Stepwise changes to a minibinder for a Methanoculleus bourgensis monooxygenase

The target was the antibiotic biosynthesis monooxygenase from Methanoculleus bourgensis.

Target sequence: MAEREPVYTTGIWLVNPGREEEFIAAWKEFAEWTSRLGGGSLEVLLLQDAEQPQRFVSVGPWKDVPAIRAWRSTPEFGAFMQRAKELCTGIHPAIMKPVVRIGERS

Starting binder sequence: MKERVKEILEKLKNDDSELLEEIIDTLFPQLYFAMDDEQTTLFQKYMQGEVDPEEKKEVAKFAADVLLELIEEEDNEELISSIEELLNQ

A model of the two together, with the target as the first chain:
Amino acid sequence: MAEREPVYTTGIWLVNPGREEEFIAAWKEFAEWTSRLGGGSLEVLLLQDAEQPQRFVSVGPWKDVPAIRAWRSTPEFGAFMQRAKELCTGIHPAIMKPVVRIGERS
Amino acid sequence: MKERVKEILEKLKNDDSELLEEIIDTLFPQLYFAMDDEQTTLFQKYMQGEVDPEEKKEVAKFAADVLLELIEEEDNEELISSIEELLNQ
């Protein structure tokens, strides 16, 4: 099998009004753990909508779908999701492939 | 396309665990929000590889049932599209 480009998990998070700082803190702690699990080579982002502050978008790279499955099977993922259920009204997840990349690879 | 997705989810409950696993892998966080505590515990066992064959069938049934409910909601066109993409792979 040929090597494949990385895949990305994305999520649109709809946070309960007034719980945004709690969500940011929980996501950050989980993302720090996640980066240690994956080797920490690529940037993960949590973006807050400038006009709808309860709306967040997360983006994270993965080697492949099996790596995402392994991540989602961890107790740490489950604990974060239980916390997220307390803080959010919903999530719209996706797994995406990059179709355009602009910039230098170093 | 909603009706095609419904038909396929009904069929997947019992027969095509490979495709259902792909659906679960993509959409697990959204399924998580729709589940009660018992369903969540079972799905966590499934993701950890700790289920027996009977439990795996129960996971498939619950996942399909939850997705069928979610695609009836007005705000889930993105969910329908995601499932359609998996079906076209």

All structures and binding effects were predicted by computer, and none was measured.

The first step, E21->Q/F33->Y/D75->E, reduced predicted binding. In the starting binder, F33 of helix 2 lay against target M81, A84, K85 and C88 through I91, whereas E21 only grazed target R69 and D75 had no stable contact. The variant could not be placed reliably. A hydroxyl may suit the site around F33 poorly, but that change was not isolated.

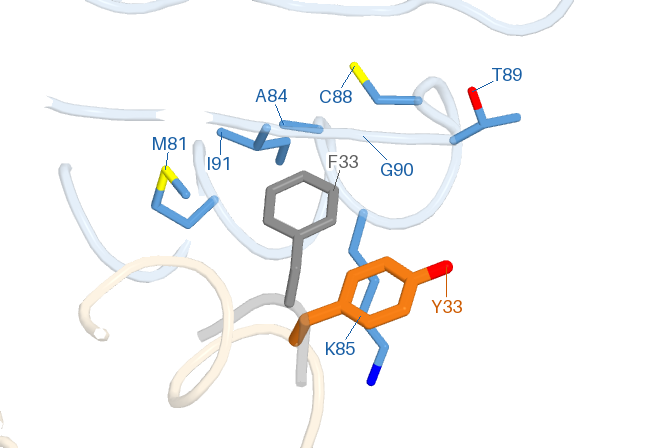
F33->Y beside target M81, A84, K85 and C88 through I91, with the old side chain gray, the new one orange and target residues blue. Here and below, any dashes link polar atoms that lie close in one sampled model; only those that persist from model to model count as bonds in the text.

M47->D, in helix 3, also ranked worse than the starting design, which remained the parent. The methionine had rested against target R72. Although aspartate could in principle pair with arginine, no reliable complex emerged, suggesting that a short, charged side chain could not replace that packing.

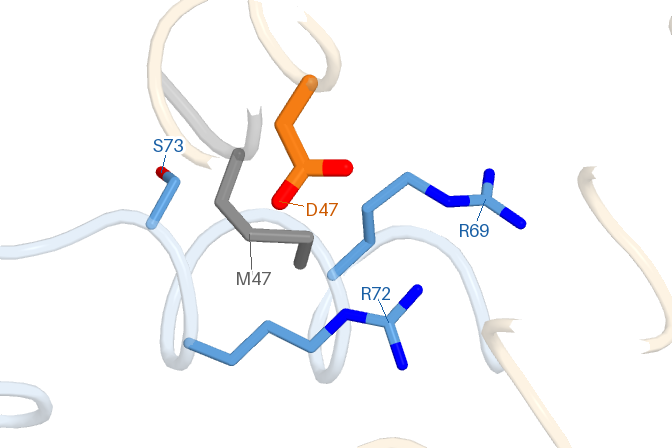
M47->D near target R69, R72 and S73.

With F28->V, predicted affinity increased. The phenylalanine in helix 2 had contacted target R72 and F77, and valine kept only R72. Binder Y32 gained target F77 and G78 while losing K85, and binder F33 lost target T89. The smaller residue may have let the helix settle differently. This variant became the parent.

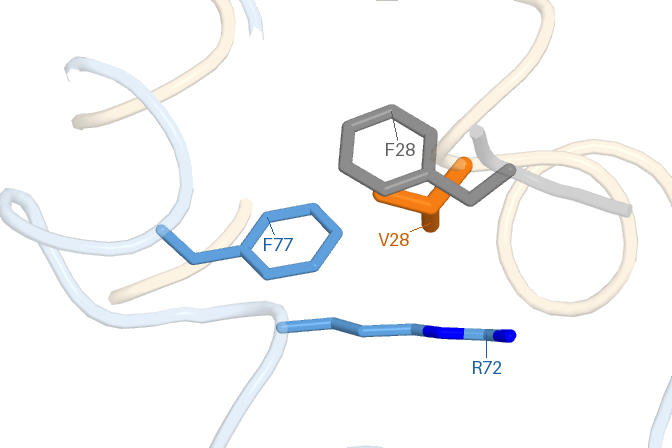
F28->V beside target R72 and F77.

F33->N was disfavored by the calculation. Of the broad patch that the ring had covered, asparagine reached only target I91. Binder P29 gained target F77, but binder M47 lost a backbone hydrogen bond with target S73. A small amide probably left too much nonpolar surface uncovered.

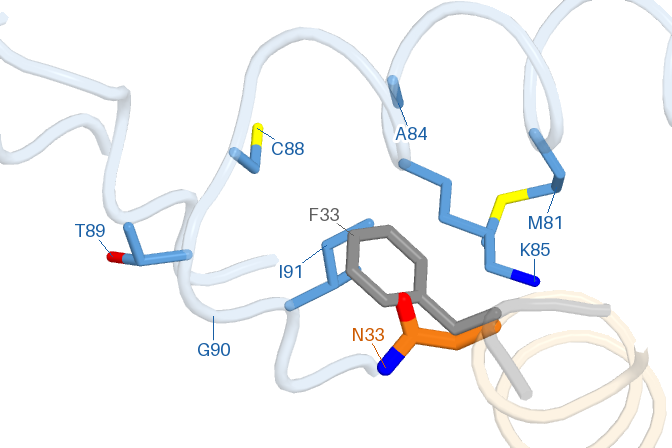
F33->N with target M81, A84, K85 and C88 through I91.

The fifth step, Y32->I/F33->K/M35->F, ranked far worse. In the parent, Y32 covered target F77, G78 and M81, F33 occupied the adjoining patch, and the backbone of loop residue M35 hydrogen-bonded to target K85. No dependable binding mode was found. Removing both helix 2 rings while adding a positive charge near K85 was a plausible cause, though the effects could not be separated.

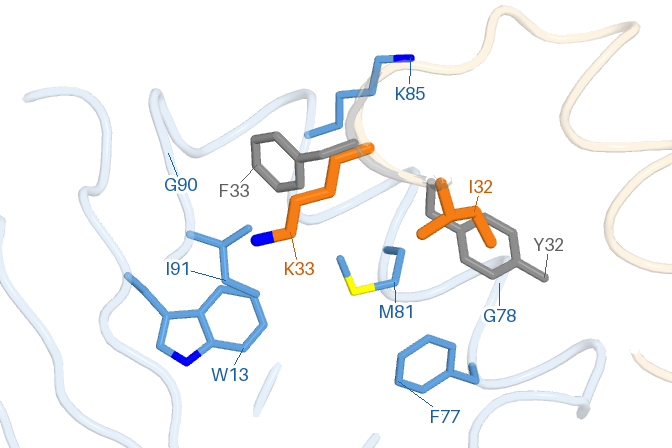
F33->K and Y32->I laid onto the parent's pose, near target F77, M81, K85 and I91.

Predicted binding fell sharply with P29->R/F33->H/Q48->L, and the placement again became uncertain. Binder P29 had sat against target R72 and P93, while Q48 had touched target P75 and hydrogen-bonded to the backbone of S73. A long cation near R72, a more polar ring at position 33 and the loss of the glutamine amide could each have contributed.

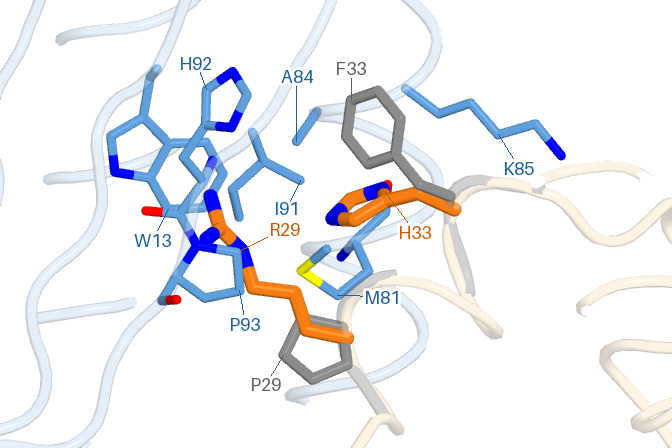
F33->H and P29->R laid onto the parent's pose, near target M81, K85, I91 and P93.

Y32->N alone was computed to be highly unfavorable. The tyrosine had spread across target F77, G78 and M81, and with asparagine the model gave no trustworthy complex. This mostly nonpolar stretch of target helix appeared to need a broad side chain.

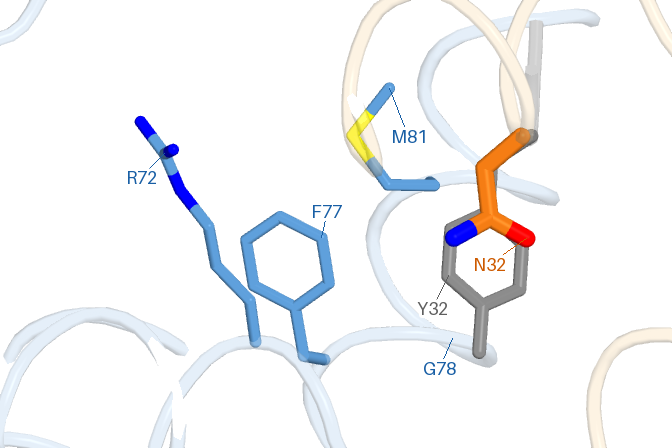
Y32->N near target R72, F77, G78 and M81.

A34->N left predicted binding essentially unchanged. The alanine in helix 2 had only brushed target K85, and asparagine made no lasting contact, consistent with a peripheral position. Binder F33 regained target T89, but the change was not carried forward.

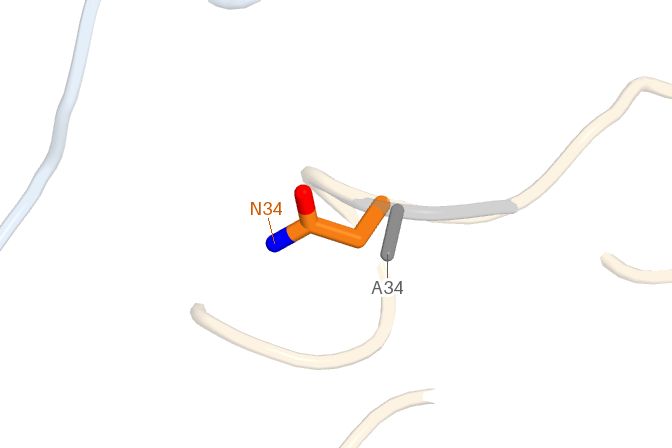
A34->N, with no target residue close enough to be drawn.

The ninth step, T26->S, greatly improved predicted binding. Threonine in helix 2 had made marginal contact with target R72, whereas serine hydrogen-bonded to target R69. Binder V28 and P29 gained target F77, and binder F33 gained target T89. Removing the methyl group may have freed the hydroxyl to reach R69 and let the helix sit closer. The variant was adopted as the parent.

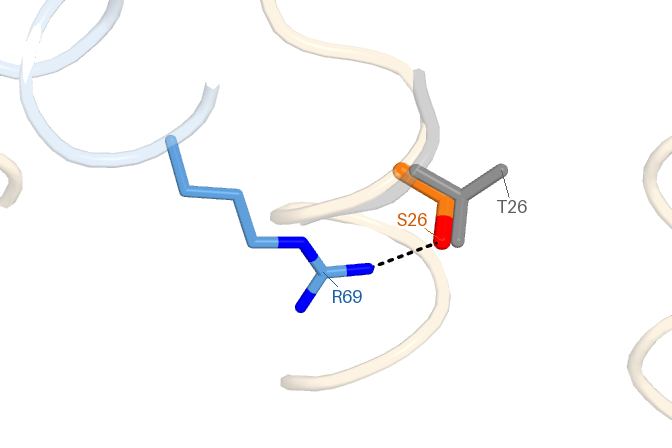
T26->S beside target R69.

D25->L/E50->L/A60->E was favored by the calculation and became the next parent. Binder D25, salt-bridged to target R69 in the starting design, had by then almost lost that contact. Leucine packed against R69, presumably along the aliphatic part of the arginine. Positions 50, in a loop, and 60, in helix 4, made no stable target contact before or after. Position 25 was thus the likeliest contributor, but it was not tested alone.

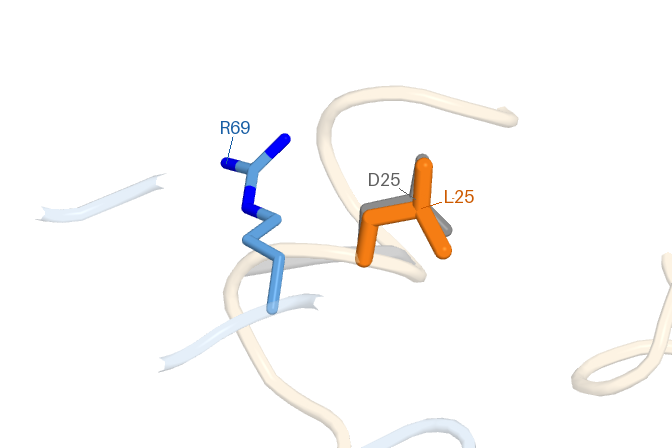
D25->L beside target R69.

Predicted affinity decreased steeply with M35->E, for which no reliable pose was obtained. Methionine had engaged target K85 only through its backbone, so the contacts did not explain the loss. Its side chain may have helped to hold the binder's loop in shape.

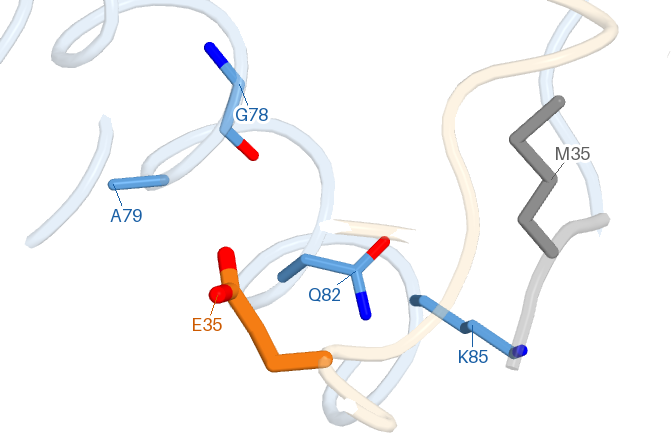
M35->E laid onto the parent's pose, near target G78, A79, Q82 and K85.

Y32->T ranked far below the parent. Threonine kept target M81 and formed a backbone hydrogen bond with Q82, but lost F77 and G78. Binder P29 also lost target M81, while binder Q48 gained a hydrogen bond to the backbone of target S73. The new polar contacts apparently could not replace the ring's coverage.

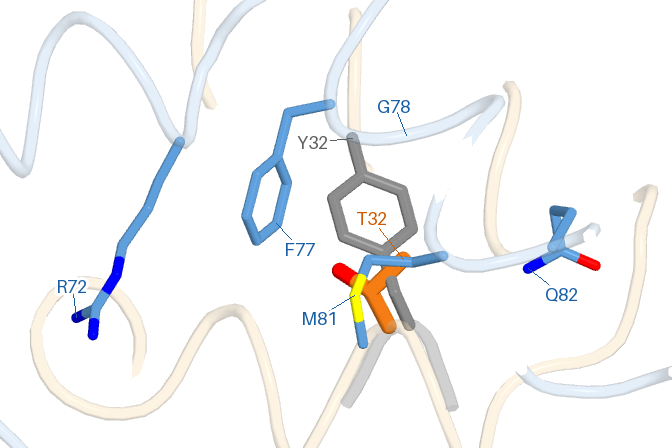
Y32->T with target R72, F77, G78, M81 and Q82.

F33->L strongly reduced predicted binding. Leucine retained target M81 and I91 and made a backbone hydrogen bond with K85, but no longer packed against A84, K85 or C88 through G90. Together with the asparagine result, this suggested that the site required the size and flat shape of phenylalanine as well as nonpolar character.

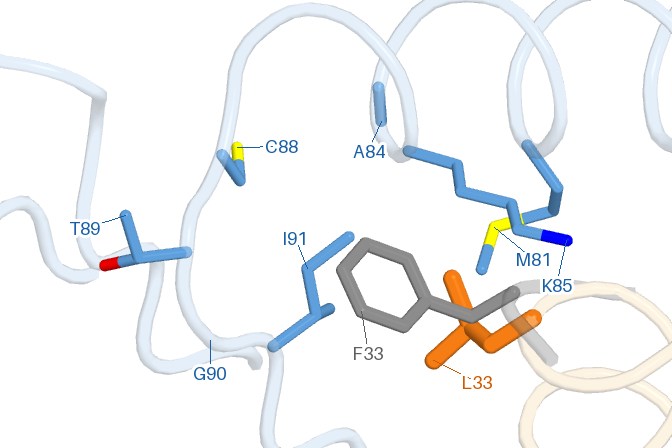
F33->L with target M81, A84, K85 and C88 through I91.

The calculation heavily disfavored Q30->M/Y32->F/Q48->L. Methionine kept the contact with target P93, and phenylalanine kept F77, G78 and M81 while adding a backbone hydrogen bond with K85. Leucine touched target T74 instead of P75. Binder P29 gained target I91, but binder S26 lost its hydrogen bond to target R69. That loss may have mattered, although it could not be traced to any one change.

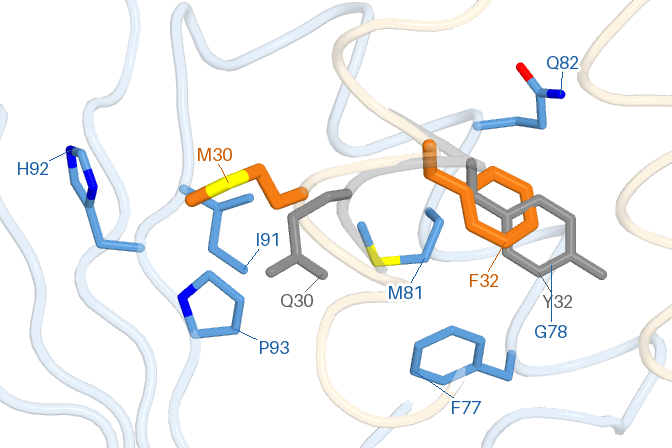
Y32->F and Q30->M near target F77, G78, M81 and P93.

The fifteenth step, L25->F/D36->Q/Q48->N, ranked much worse. Phenylalanine gave up the leucine's packing on target R69 and scarcely reached R72. Loop position 36 lost a faint contact with target K85, and the shorter amide at 48 left target P75 and only grazed S73. Poorer fit at both 25 and 48 could have accounted for the result.

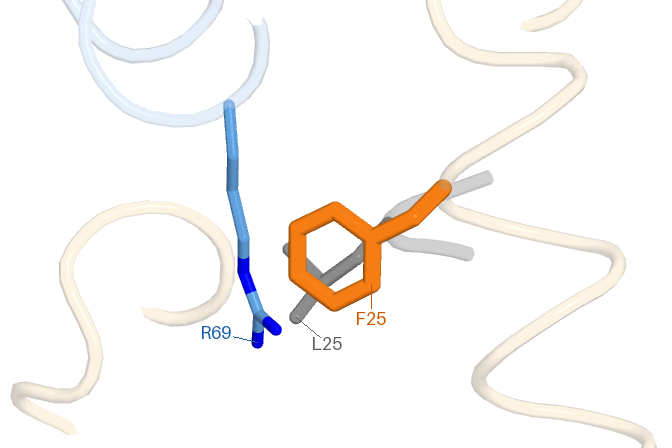
L25->F near target R69.

A large decrease in predicted affinity followed L25->I/Y32->K/Q48->M. The original residues had packed against target R69, the F77, G78 and M81 patch, and P75, respectively, and the variant had no well-defined pose. Loss of the ring at 32 may have been enough, given the earlier single changes there.

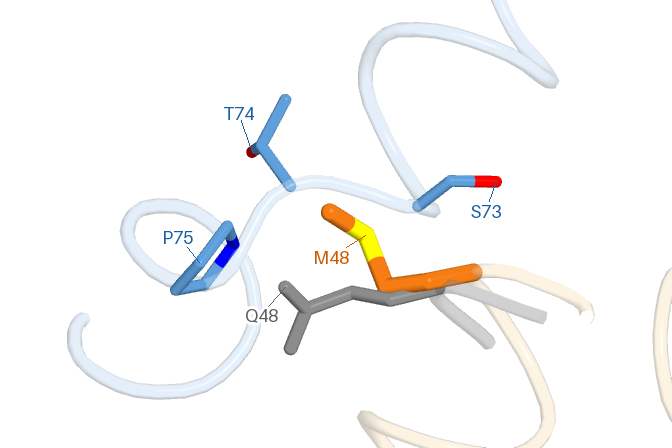
Q48->M laid onto the parent's pose, near target S73, T74 and P75.

F33->Y/M35->W/T40->Q was computed to be very unfavorable, also without a reliable pose. Besides altering the residues that met the patch around target K85, it removed T40 of helix 3, which had packed against and hydrogen-bonded to target Q82. Tyrosine at 33 had now appeared in two poorly ranked variants, but never alone.

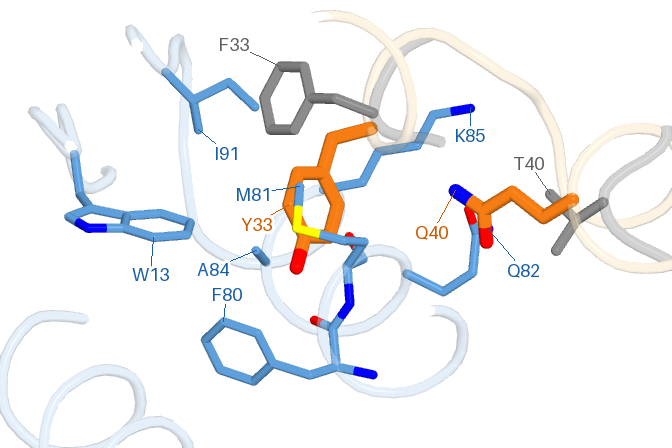
F33->Y and T40->Q laid onto the parent's pose, near target M81, Q82, K85 and I91.

With E22->D/Q44->W/M47->H, predicted binding was greatly reduced. Shortening E22 in helix 2 broke its salt bridge with target R69, and tryptophan at 44 in helix 3 traded a hydrogen bond to the backbone of target P75 for packing. Histidine kept the methionine's contact with target S73 and added packing and a hydrogen bond to the backbone at R72. Binder Q48 also bonded to the backbone of target S73. The lost polar interactions may have outweighed these additions.

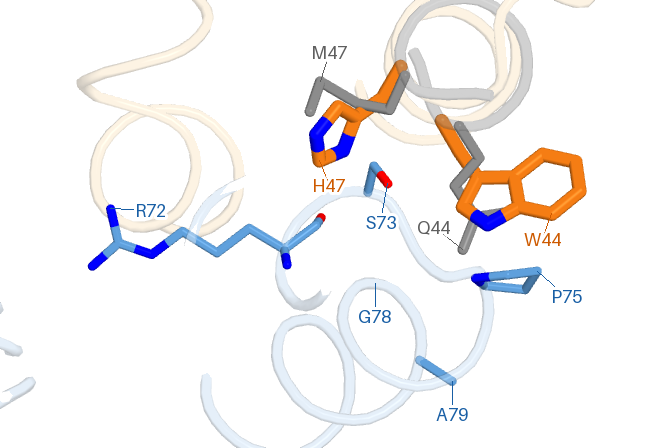
M47->H and Q44->W near target R72, S73, P75 and G78.

M35->W on its own ranked far worse. The backbone hydrogen bond with target K85 survived, but binder F33 lost target A84. That small difference hardly explained so large an effect. As with glutamate, the replacement may have disturbed the loop following helix 2.

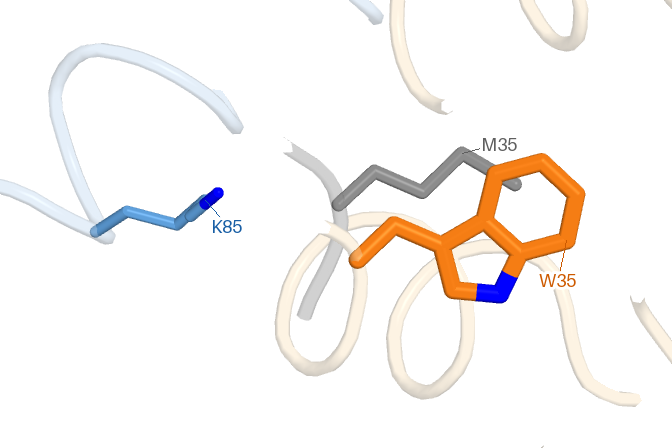
M35->W beside target K85.

The best design was the one from step 10, carrying D25->L/T26->S/F28->V/E50->L/A60->E. It ranked far better than the start, and its interface was predicted with confidence.

Final binder sequence: MKERVKEILEKLKNDDSELLEEIILSLVPQLYFAMDDEQTTLFQKYMQGLVDPEEKKEVEKFAADVLLELIEEEDNEELISSIEELLNQ

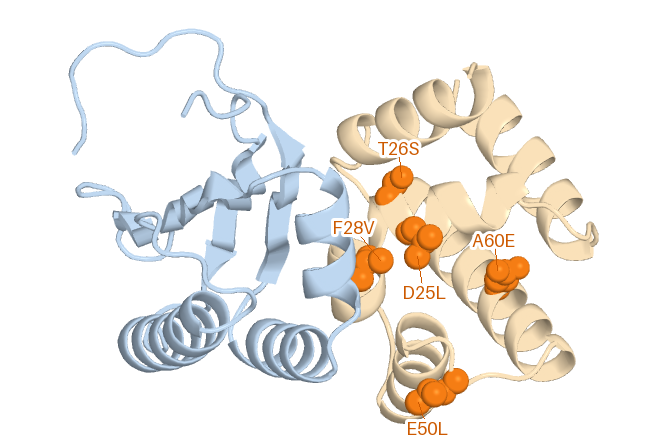
The final complex, with the target pale blue, the binder pale orange and side chains that differ from the start as orange spheres.

Overall, the predictions favored a binder whose helix 2 presented two aromatic rings: F33 on the target patch from M81 to I91, and Y32 across target F77, G78 and M81. Smaller or polar substitutes tested singly at either position ranked worse. Nearby, compact side chains were preferred, with valine at 28 against target R72 and F77 and serine at 26 bonded to target R69. Binder L25 packed on that same arginine and E22 formed a salt bridge with it, while P29 and Q30 covered target P93, though these positions were only changed in combination.

The calculations also favored keeping methionine at binder position 35, where an acid or a bulky ring was costly, and avoiding aspartate at 47. In helix 3, T40 bonded to target Q82, and Q44 and Q48 met target P75, with their individual contributions unresolved. Extra hydrogen bonds did not raise predicted affinity when they came at the expense of aromatic packing.